# Mutating a nanobody against an archaeal DUF357 protein

The target was a DUF357 domain-containing protein from unclassified Candidatus Bathyarchaeota, possibly a single domain of it.

Target sequence: MNSDNEVRPLVGRYISSIELALKDLKIRDSNSTLVEHNMELVIDAVKRYLSDAKYYQEIKKEAIALTSISYAEGLLDALRIMELVDFEWQRVDKS

Starting nanobody: QVQLQESGGGLVQAGGSLRLSCAASGYTVSDLINGWYRQAPGKEREFVAAILKDGSTSYADSVKGRFTISRDNAKNTVYLQMNSLKPEDTAVYYCAAYRVGLVSERYWGQGTQVTVSS

Structure prediction before any mutation:
Amino acid sequence: MNSDNEVRPLVGRYISSIELALKDLKIRDSNSTLVEHNMELVIDAVKRYLSDAKYYQEIKKEAIALTSISYAEGLLDALRIMELVDFEWQRVDKS
Amino acid sequence: QVQLQESGGGLVQAGGSLRLSCAASGYTVSDLINGWYRQAPGKEREFVAAILKDGSTSYADSVKGRFTISRDNAKNTVYLQMNSLKPEDTAVYYCAAYRVGLVSERYWGQGTQVTVSS
């Protein structure tokens, strides 16, 4: 139960960070319809993992929520590293 | 298509017990996360209990130790056993199911009234 106290605030911060990143997200122009479609599929997956993380948080399964939001973070960061999208990770240090 | 139908609600005296049932169709209950929520008049719907695909459970603090969620795969039914009922448990109880992964979706039943008199 002590680890839940450490995980719960992390889940909240990560969810907020992903929400801010999605709000600020800018898709870079591509000359490929296939690339644009696949980016949409990945962004949709990010949104689904975010939804799952919020659900697991709601049902008090914070460790599983952390796993779901970590997947969302990884997918979105991969798009940023590949320069397919633009955004900046913002620190959410309070509640 | 997913359909959830609750039953077992009613009027009960404080300290009593009640068992809610949720008959599911359109999916196998062990394939989704199943849960119970409740909504008292003038309040937002709140989480009560969940049973995950692997059978593990979770409960709201206000019901822990008094309520038990379970499922019967043969009957494709989810249950909520409610013991030591209190007037503050009075609410419409909703069965819910949540599909994770490829299409994250939530499904709701119609609700069943539980009234706990003092």

The site comprised a helical stretch of the target (Lys47, Arg48, Ser51, Asp52, Tyr55, Tyr56, Glu58 and Ile59) and the adjoining loop residues Lys60 and Lys61. The nanobody's CDR3 loop lay along the helix, CDR1 met the tyrosines, and CDR2 and the framework covered the end leading into the loop.

All structures and changes in binding came from prediction, not experiment. Each variant was built on and compared with the incumbent, the best design up to that point. Numbering is sequential along each chain, and residues belong to the nanobody unless assigned to the target.

## Leu102Gly

Leu102Gly, in CDR3, gave a far poorer predicted binder, with no reliable pose. Leucine had hydrogen-bonded to target Arg48 through its backbone. Glycine could do the same, so the cause may have been excess flexibility beside Gly101.

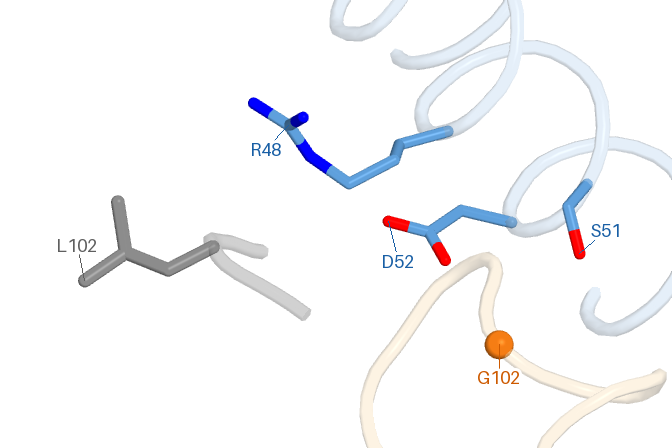
Leu102Gly, laid onto the incumbent's pose, near target Arg48, Ser51 and Asp52, with the old side chain gray, the new residue orange and the target blue. These views use one predicted model apiece and draw its polar contacts as dashes; the text goes by what most predictions agree on, which may be fewer bonds.

## Ser56Glu, Tyr59Ser, Leu102Pro and Ser104Arg

This combination was a poorer predicted binder. In CDR2, Glu56 gained a salt bridge to target Lys61, while position 59 stayed marginal. In CDR3, Pro102 lost the backbone bond to target Arg48, and Arg104 gave up serine's bond to target Asp52 while bringing like charge close to that same arginine. Tyr98 also lost its bonds to target Ser51. The CDR3 disturbances probably outweighed the new bridge.

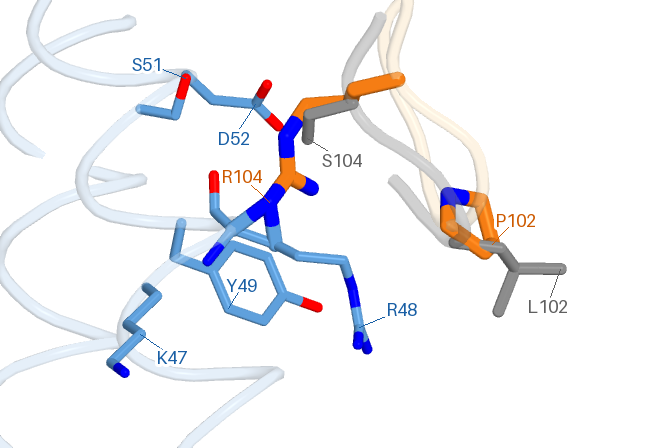
Ser104Arg and Leu102Pro near target Arg48, Ser51 and Asp52.

## Ser58Asp

A far poorer predicted binder resulted from Ser58Asp in CDR2, and its placement was uncertain. Serine had hydrogen-bonded to the backbone of target Ile59 and rested against target Lys61. Aspartate lacks a donor hydroxyl, and the nearby lysines apparently offered no compensation.

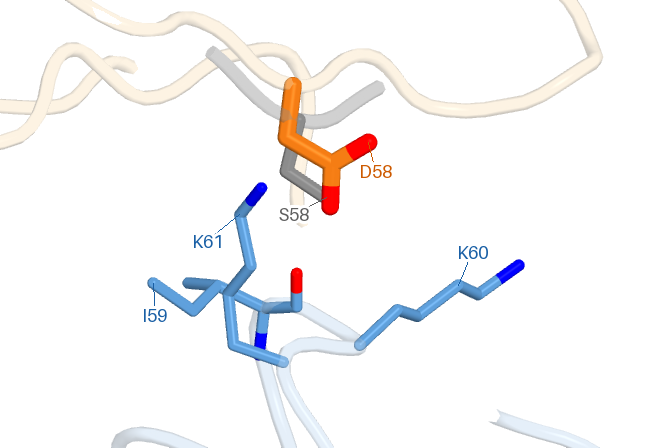
Ser58Asp near target Ile59, Lys60 and Lys61.

## Ser58Ala

Ser58Ala was a poorer predicted binder. Alanine kept the contact with target Lys61 but lost the bond to target Ile59, suggesting that the hydroxyl mattered even when the replacement fitted.

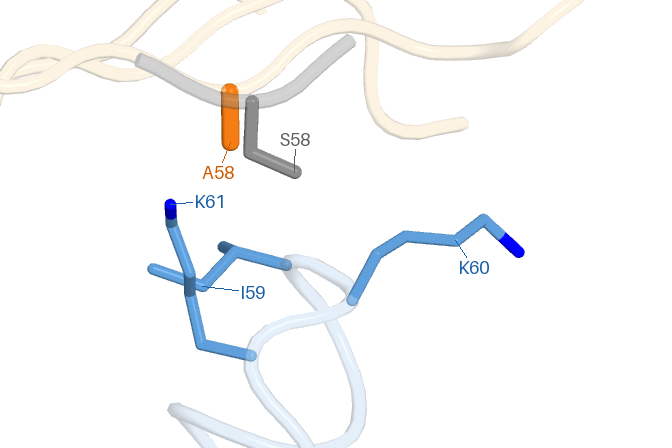
Ser58Ala near target Ile59, Lys60 and Lys61.

## Tyr98Trp

With Tyr98Trp in CDR3, the nanobody became a much poorer predicted binder and had no dependable pose. Tyrosine had leaned on target Asp52 and Tyr55 while hydrogen-bonding to side chain and backbone at target Ser51 and Asp52. The broader indole probably could not reproduce that geometry.

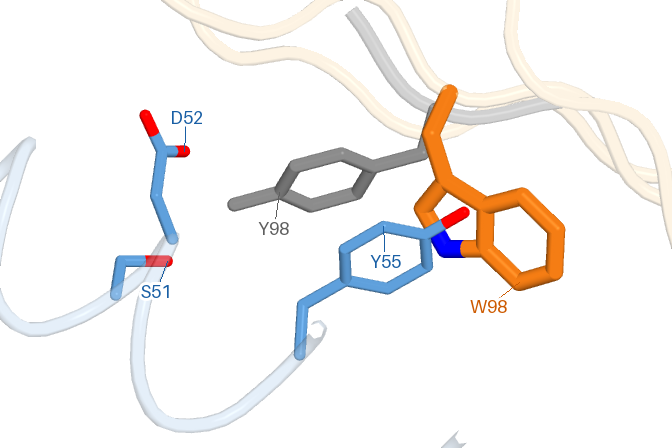
Tyr98Trp near target Ser51, Asp52 and Tyr55.

## Arg106Leu

Arg106Leu, in CDR3, made a poorer predicted binder. Leucine preserved the packing against target Tyr55 but forfeited the salt bridge to target Glu58. Although Ser104 gained contact with target Arg48, the charge pair seemed to be worth more.

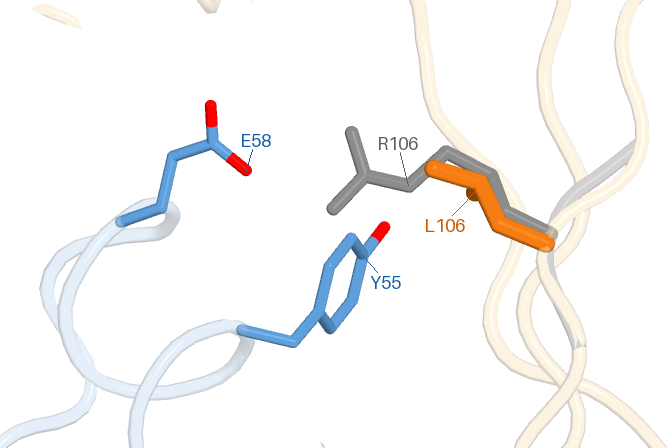
Arg106Leu near target Tyr55 and Glu58.

## Val100Ser

The CDR3 variant Val100Ser was a far poorer predicted binder that could not be placed with confidence. Valine had sat against target Asp52 and Tyr56. Small, polar serine would presumably cover the aromatic surface less well.

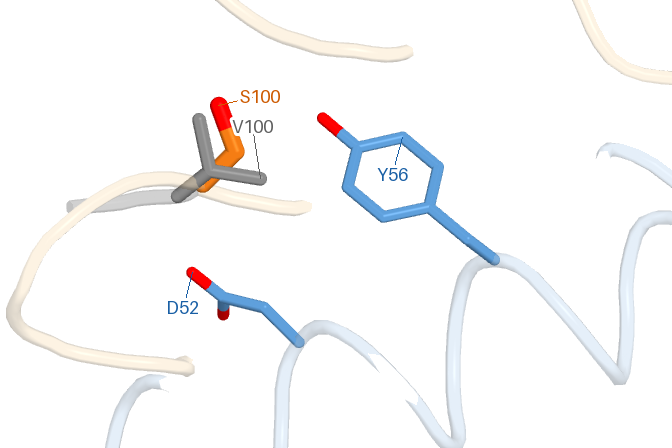
Val100Ser, laid onto the incumbent's pose, near target Asp52 and Tyr56.

## Tyr98Phe

Tyr98Phe yielded a poorer predicted binder. The ring still met target Tyr55, but the hydrogen bonds to target Ser51 and Asp52 disappeared. Since only a hydroxyl was removed, this position appeared to need a polar tip as well as packing.

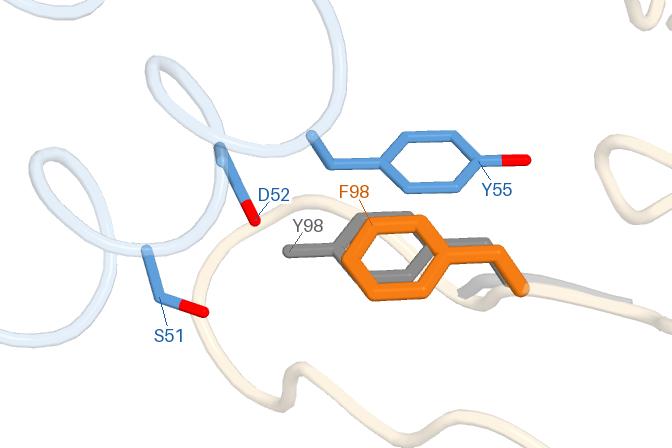
Tyr98Phe near target Ser51, Asp52 and Tyr55.

## Ser58Glu

Ser58Glu was a far poorer predicted binder, without a trustworthy pose. Despite its longer reach, glutamate was no more able than aspartate to donate a hydrogen bond to the backbone of target Ile59.

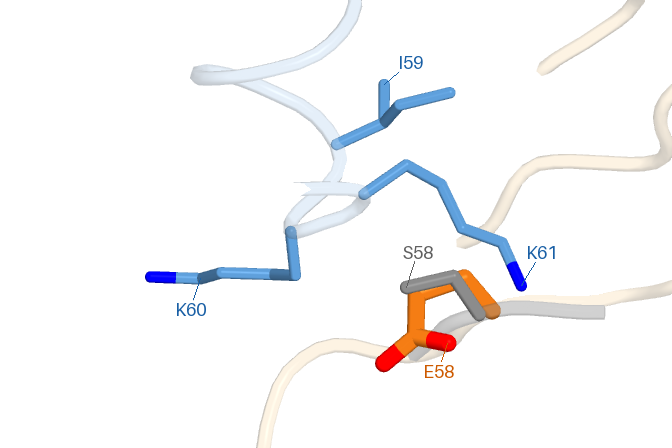
Ser58Glu near target Ile59, Lys60 and Lys61.

## Ser58Tyr

A much poorer predicted binder came from Ser58Tyr, for which no convincing complex emerged. Tyrosine has a hydroxyl, but at the end of a bulky ring, probably too far out to replace serine's short link to target Ile59.

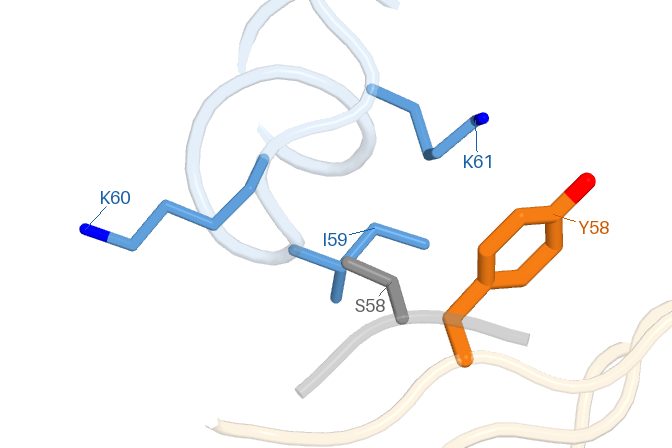
Ser58Tyr near target Ile59, Lys60 and Lys61.

## Leu102Thr

Leu102Thr was a better predicted binder and became the incumbent. Threonine lost leucine's backbone bond to target Arg48 and only grazed the helix, but neighbouring Val103 settled against target Lys47 and Arg48. Meanwhile Val100 loosened its packing and Ser104 lost its bond to target Asp52. The branched threonine may have favored a different loop shape, though this mixed exchange did not clearly explain the gain.

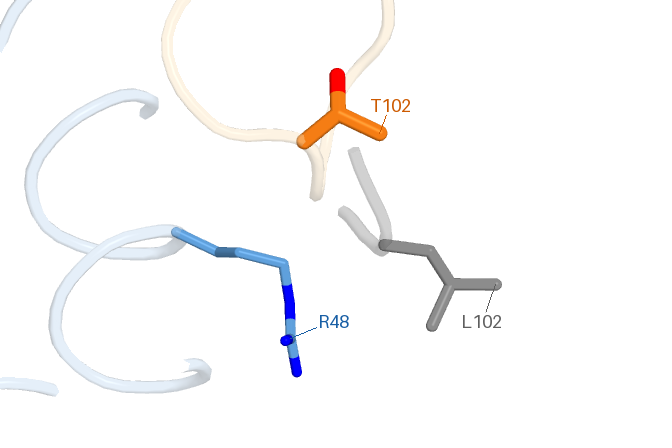
Leu102Thr near target Arg48, with the earlier nanobody laid onto the new pose.

## Ala50Met, Ser58Asp, Val100Arg and Val103Asp

Together these gave a far poorer predicted binder whose pose was unresolved. Methionine added bulk where Ala50 had met target Ile59, and charges replaced the Ser58 hydroxyl and both CDR3 valines. Ser58Asp had already been damaging alone, so the other mutations could not be judged.

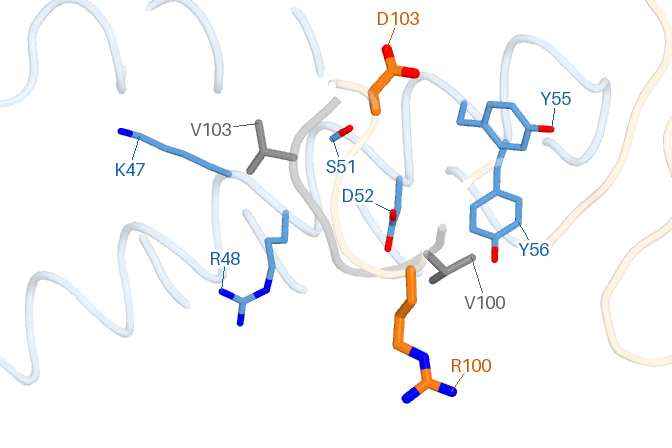
Val103Asp and Val100Arg, laid onto the incumbent's pose, near target Lys47, Arg48, Asp52 and Tyr56.

## Ile33His, Tyr98Gly, Gly101Arg and Ser104Asn

This variant was a far poorer predicted binder and lacked a credible pose. It altered Ile33, which had touched target Tyr55 and Tyr56, and Ser104, whose backbone had bonded to target Ser51. It also removed the Tyr98 side chain and put arginine where the Gly101 backbone had bonded to target Arg48 and Asp52. Lost anchoring and crowding were both plausible causes.

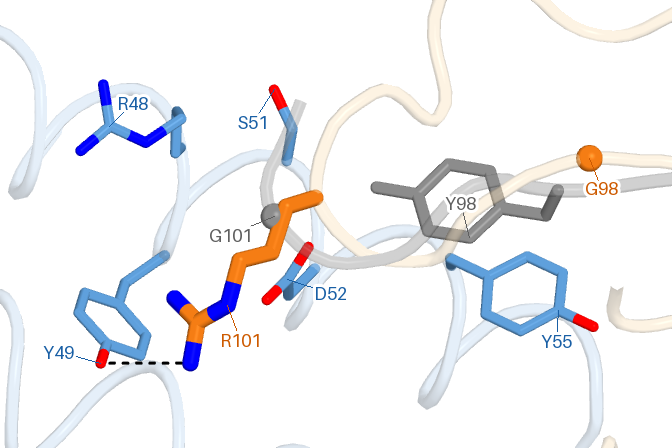
Gly101Arg and Tyr98Gly near target Arg48, Ser51, Asp52 and Tyr55.

## Ile33Met and Val103Trp

The pair produced a much poorer predicted binder. Met33, in CDR1, still touched target Tyr55 and Tyr56, but Trp103 lost valine's packing against target Lys47 and merely brushed target Arg48. Val100 regained contact with target Asp52, while Gly101 lost its bond to target Arg48. Tryptophan may have displaced the loop, though neither mutation was tried alone.

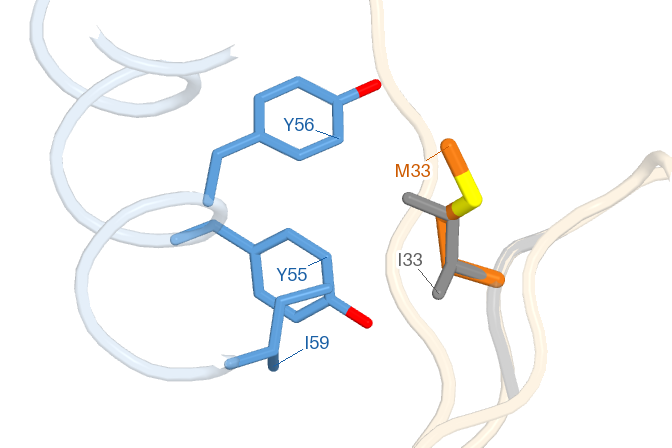
Ile33Met near target Tyr55, Tyr56 and Ile59.

## Thr28Ser, Ser58Thr, Tyr98Arg and Val100Ile

These mutations made a better predicted binder, and all were carried forward. Thr58 kept the bond to the backbone of target Ile59 and added packing against that residue. Arg98 formed a salt bridge with target Asp52 while still engaging target Ser51 and Tyr55. Ile100 pressed against target Asp52, Tyr55 and Tyr56, where valine had made little contact. Position 28 stayed off the interface.

Elsewhere, Val103 gained a backbone bond to target Ser51, while Leu52 and Thr57 lost contacts with target Lys61. Charge pairing and fuller packing probably helped, but this variant could not apportion the credit.

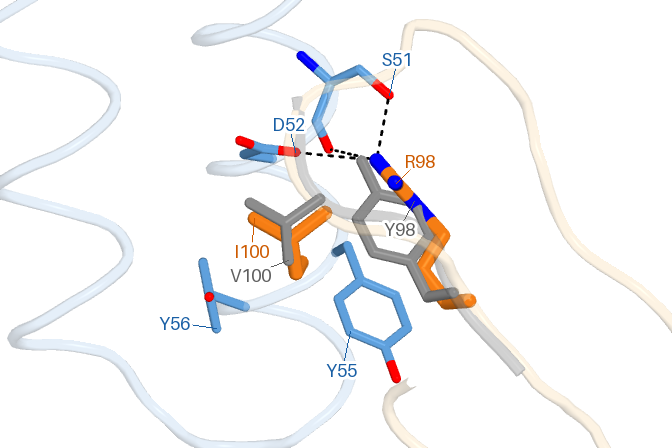
Tyr98Arg and Val100Ile near target Ser51, Asp52, Tyr55 and Tyr56.

## Ser104Asn and Glu105Gly

A better predicted binder emerged from this CDR3 pair, which took over as incumbent. Neither new residue touched the target consistently, and Arg98 lost its bond to the backbone of target Ser51. The contacts did not account for the improvement.

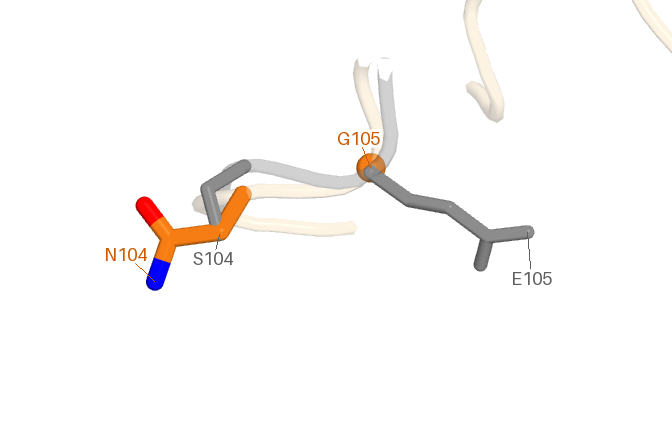
Ser104Asn and Glu105Gly, with no target residue close enough to be drawn.

## Thr58Val and Ile100Tyr

This was a far poorer predicted binder, with no well-defined pose. Valine matched threonine's shape but lacked the hydroxyl for bonding to target Ile59, while Tyr100 put a large ring where isoleucine had fitted against the target's tyrosines. Either could have been responsible.

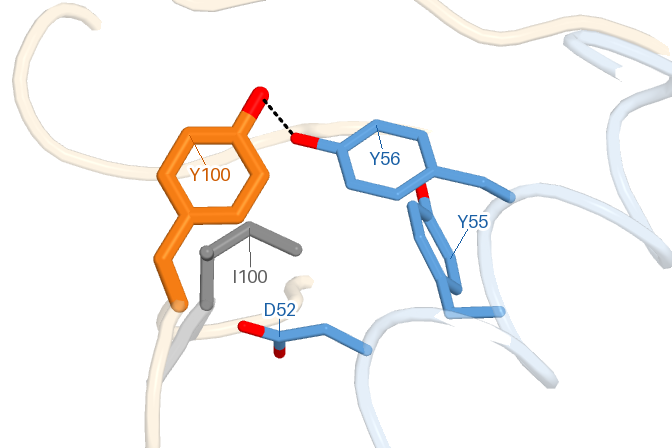
Ile100Tyr near target Asp52, Tyr55 and Tyr56.

## Arg98Tyr

The reversion Arg98Tyr gave a poorer predicted binder. Tyrosine recovered its hydrogen bonds to target Ser51 and Asp52, but the salt bridge vanished. Ile100 also lost contact with target Asp52 and Tyr55, and Val103 lost its bond to target Ser51. This isolated arginine's advantage in this background, probably a combination of charge pairing and better seating of the loop.

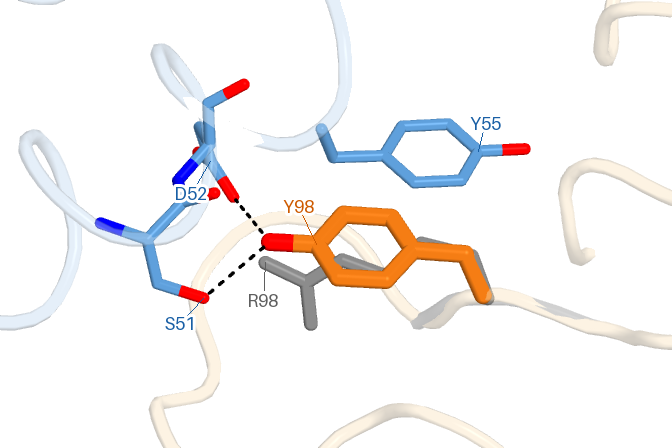
Arg98Tyr near target Ser51, Asp52 and Tyr55.

## Ala50Tyr

Ala50Tyr, in CDR2, left a far poorer predicted binder of uncertain orientation. Alanine's methyl group had lain against target Ile59, where there was probably no room for a ring.

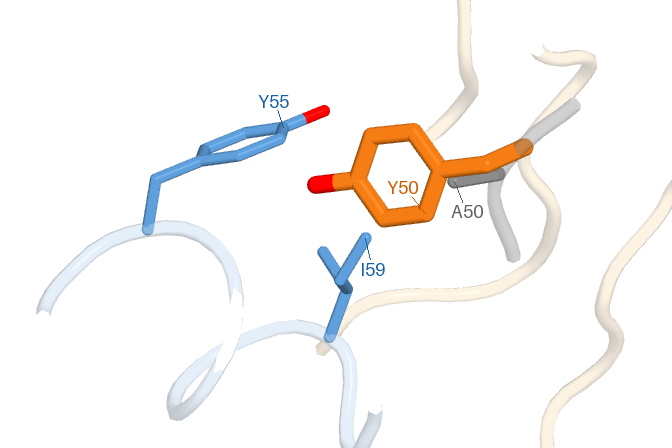
Ala50Tyr near target Tyr55 and Ile59.

## What the target favored

The best design carried Thr28Ser, Ser58Thr, Tyr98Arg, Val100Ile, Leu102Thr, Ser104Asn and Glu105Gly. It was a far better predicted binder than the starting nanobody, with a confidently modelled interface.

Final nanobody: QVQLQESGGGLVQAGGSLRLSCAASGYSVSDLINGWYRQAPGKEREFVAAILKDGSTTYADSVKGRFTISRDNAKNTVYLQMNSLKPEDTAVYYCAARRIGTVNGRYWGQGTQVTVSS

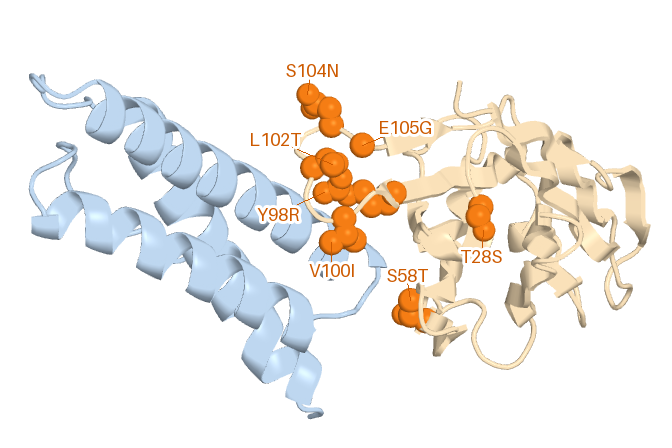
The final complex, with the target pale blue, the nanobody pale orange and the side chains that differ from the start as orange spheres.

The predictions favored arginines at nanobody positions 98 and 106, each pairing with a target acid (Asp52 and Glu58, respectively) while lying against target Tyr55. They also favored a short hydroxyl side chain at 58 for the backbone of target Ile59, a branched aliphatic one at 100 for the target's tyrosines, a small one at 50, and threonine at 102.

In the final model, the backbone of Gly101, Thr102 and Val103 gripped target Arg48, Ser51 and Asp52. Ile33 covered the target's tyrosines, framework Tyr37 bonded to target Glu58, and Phe47 met target Ile59 and Lys60, although none of these three was tested alone.

The predictions argued against acids or a lost hydroxyl at 58, serine at 100, glycine at 102, and large rings at 50 or 58. At 98, they disfavored rings that could not reproduce the polar contacts with target Ser51 and Asp52.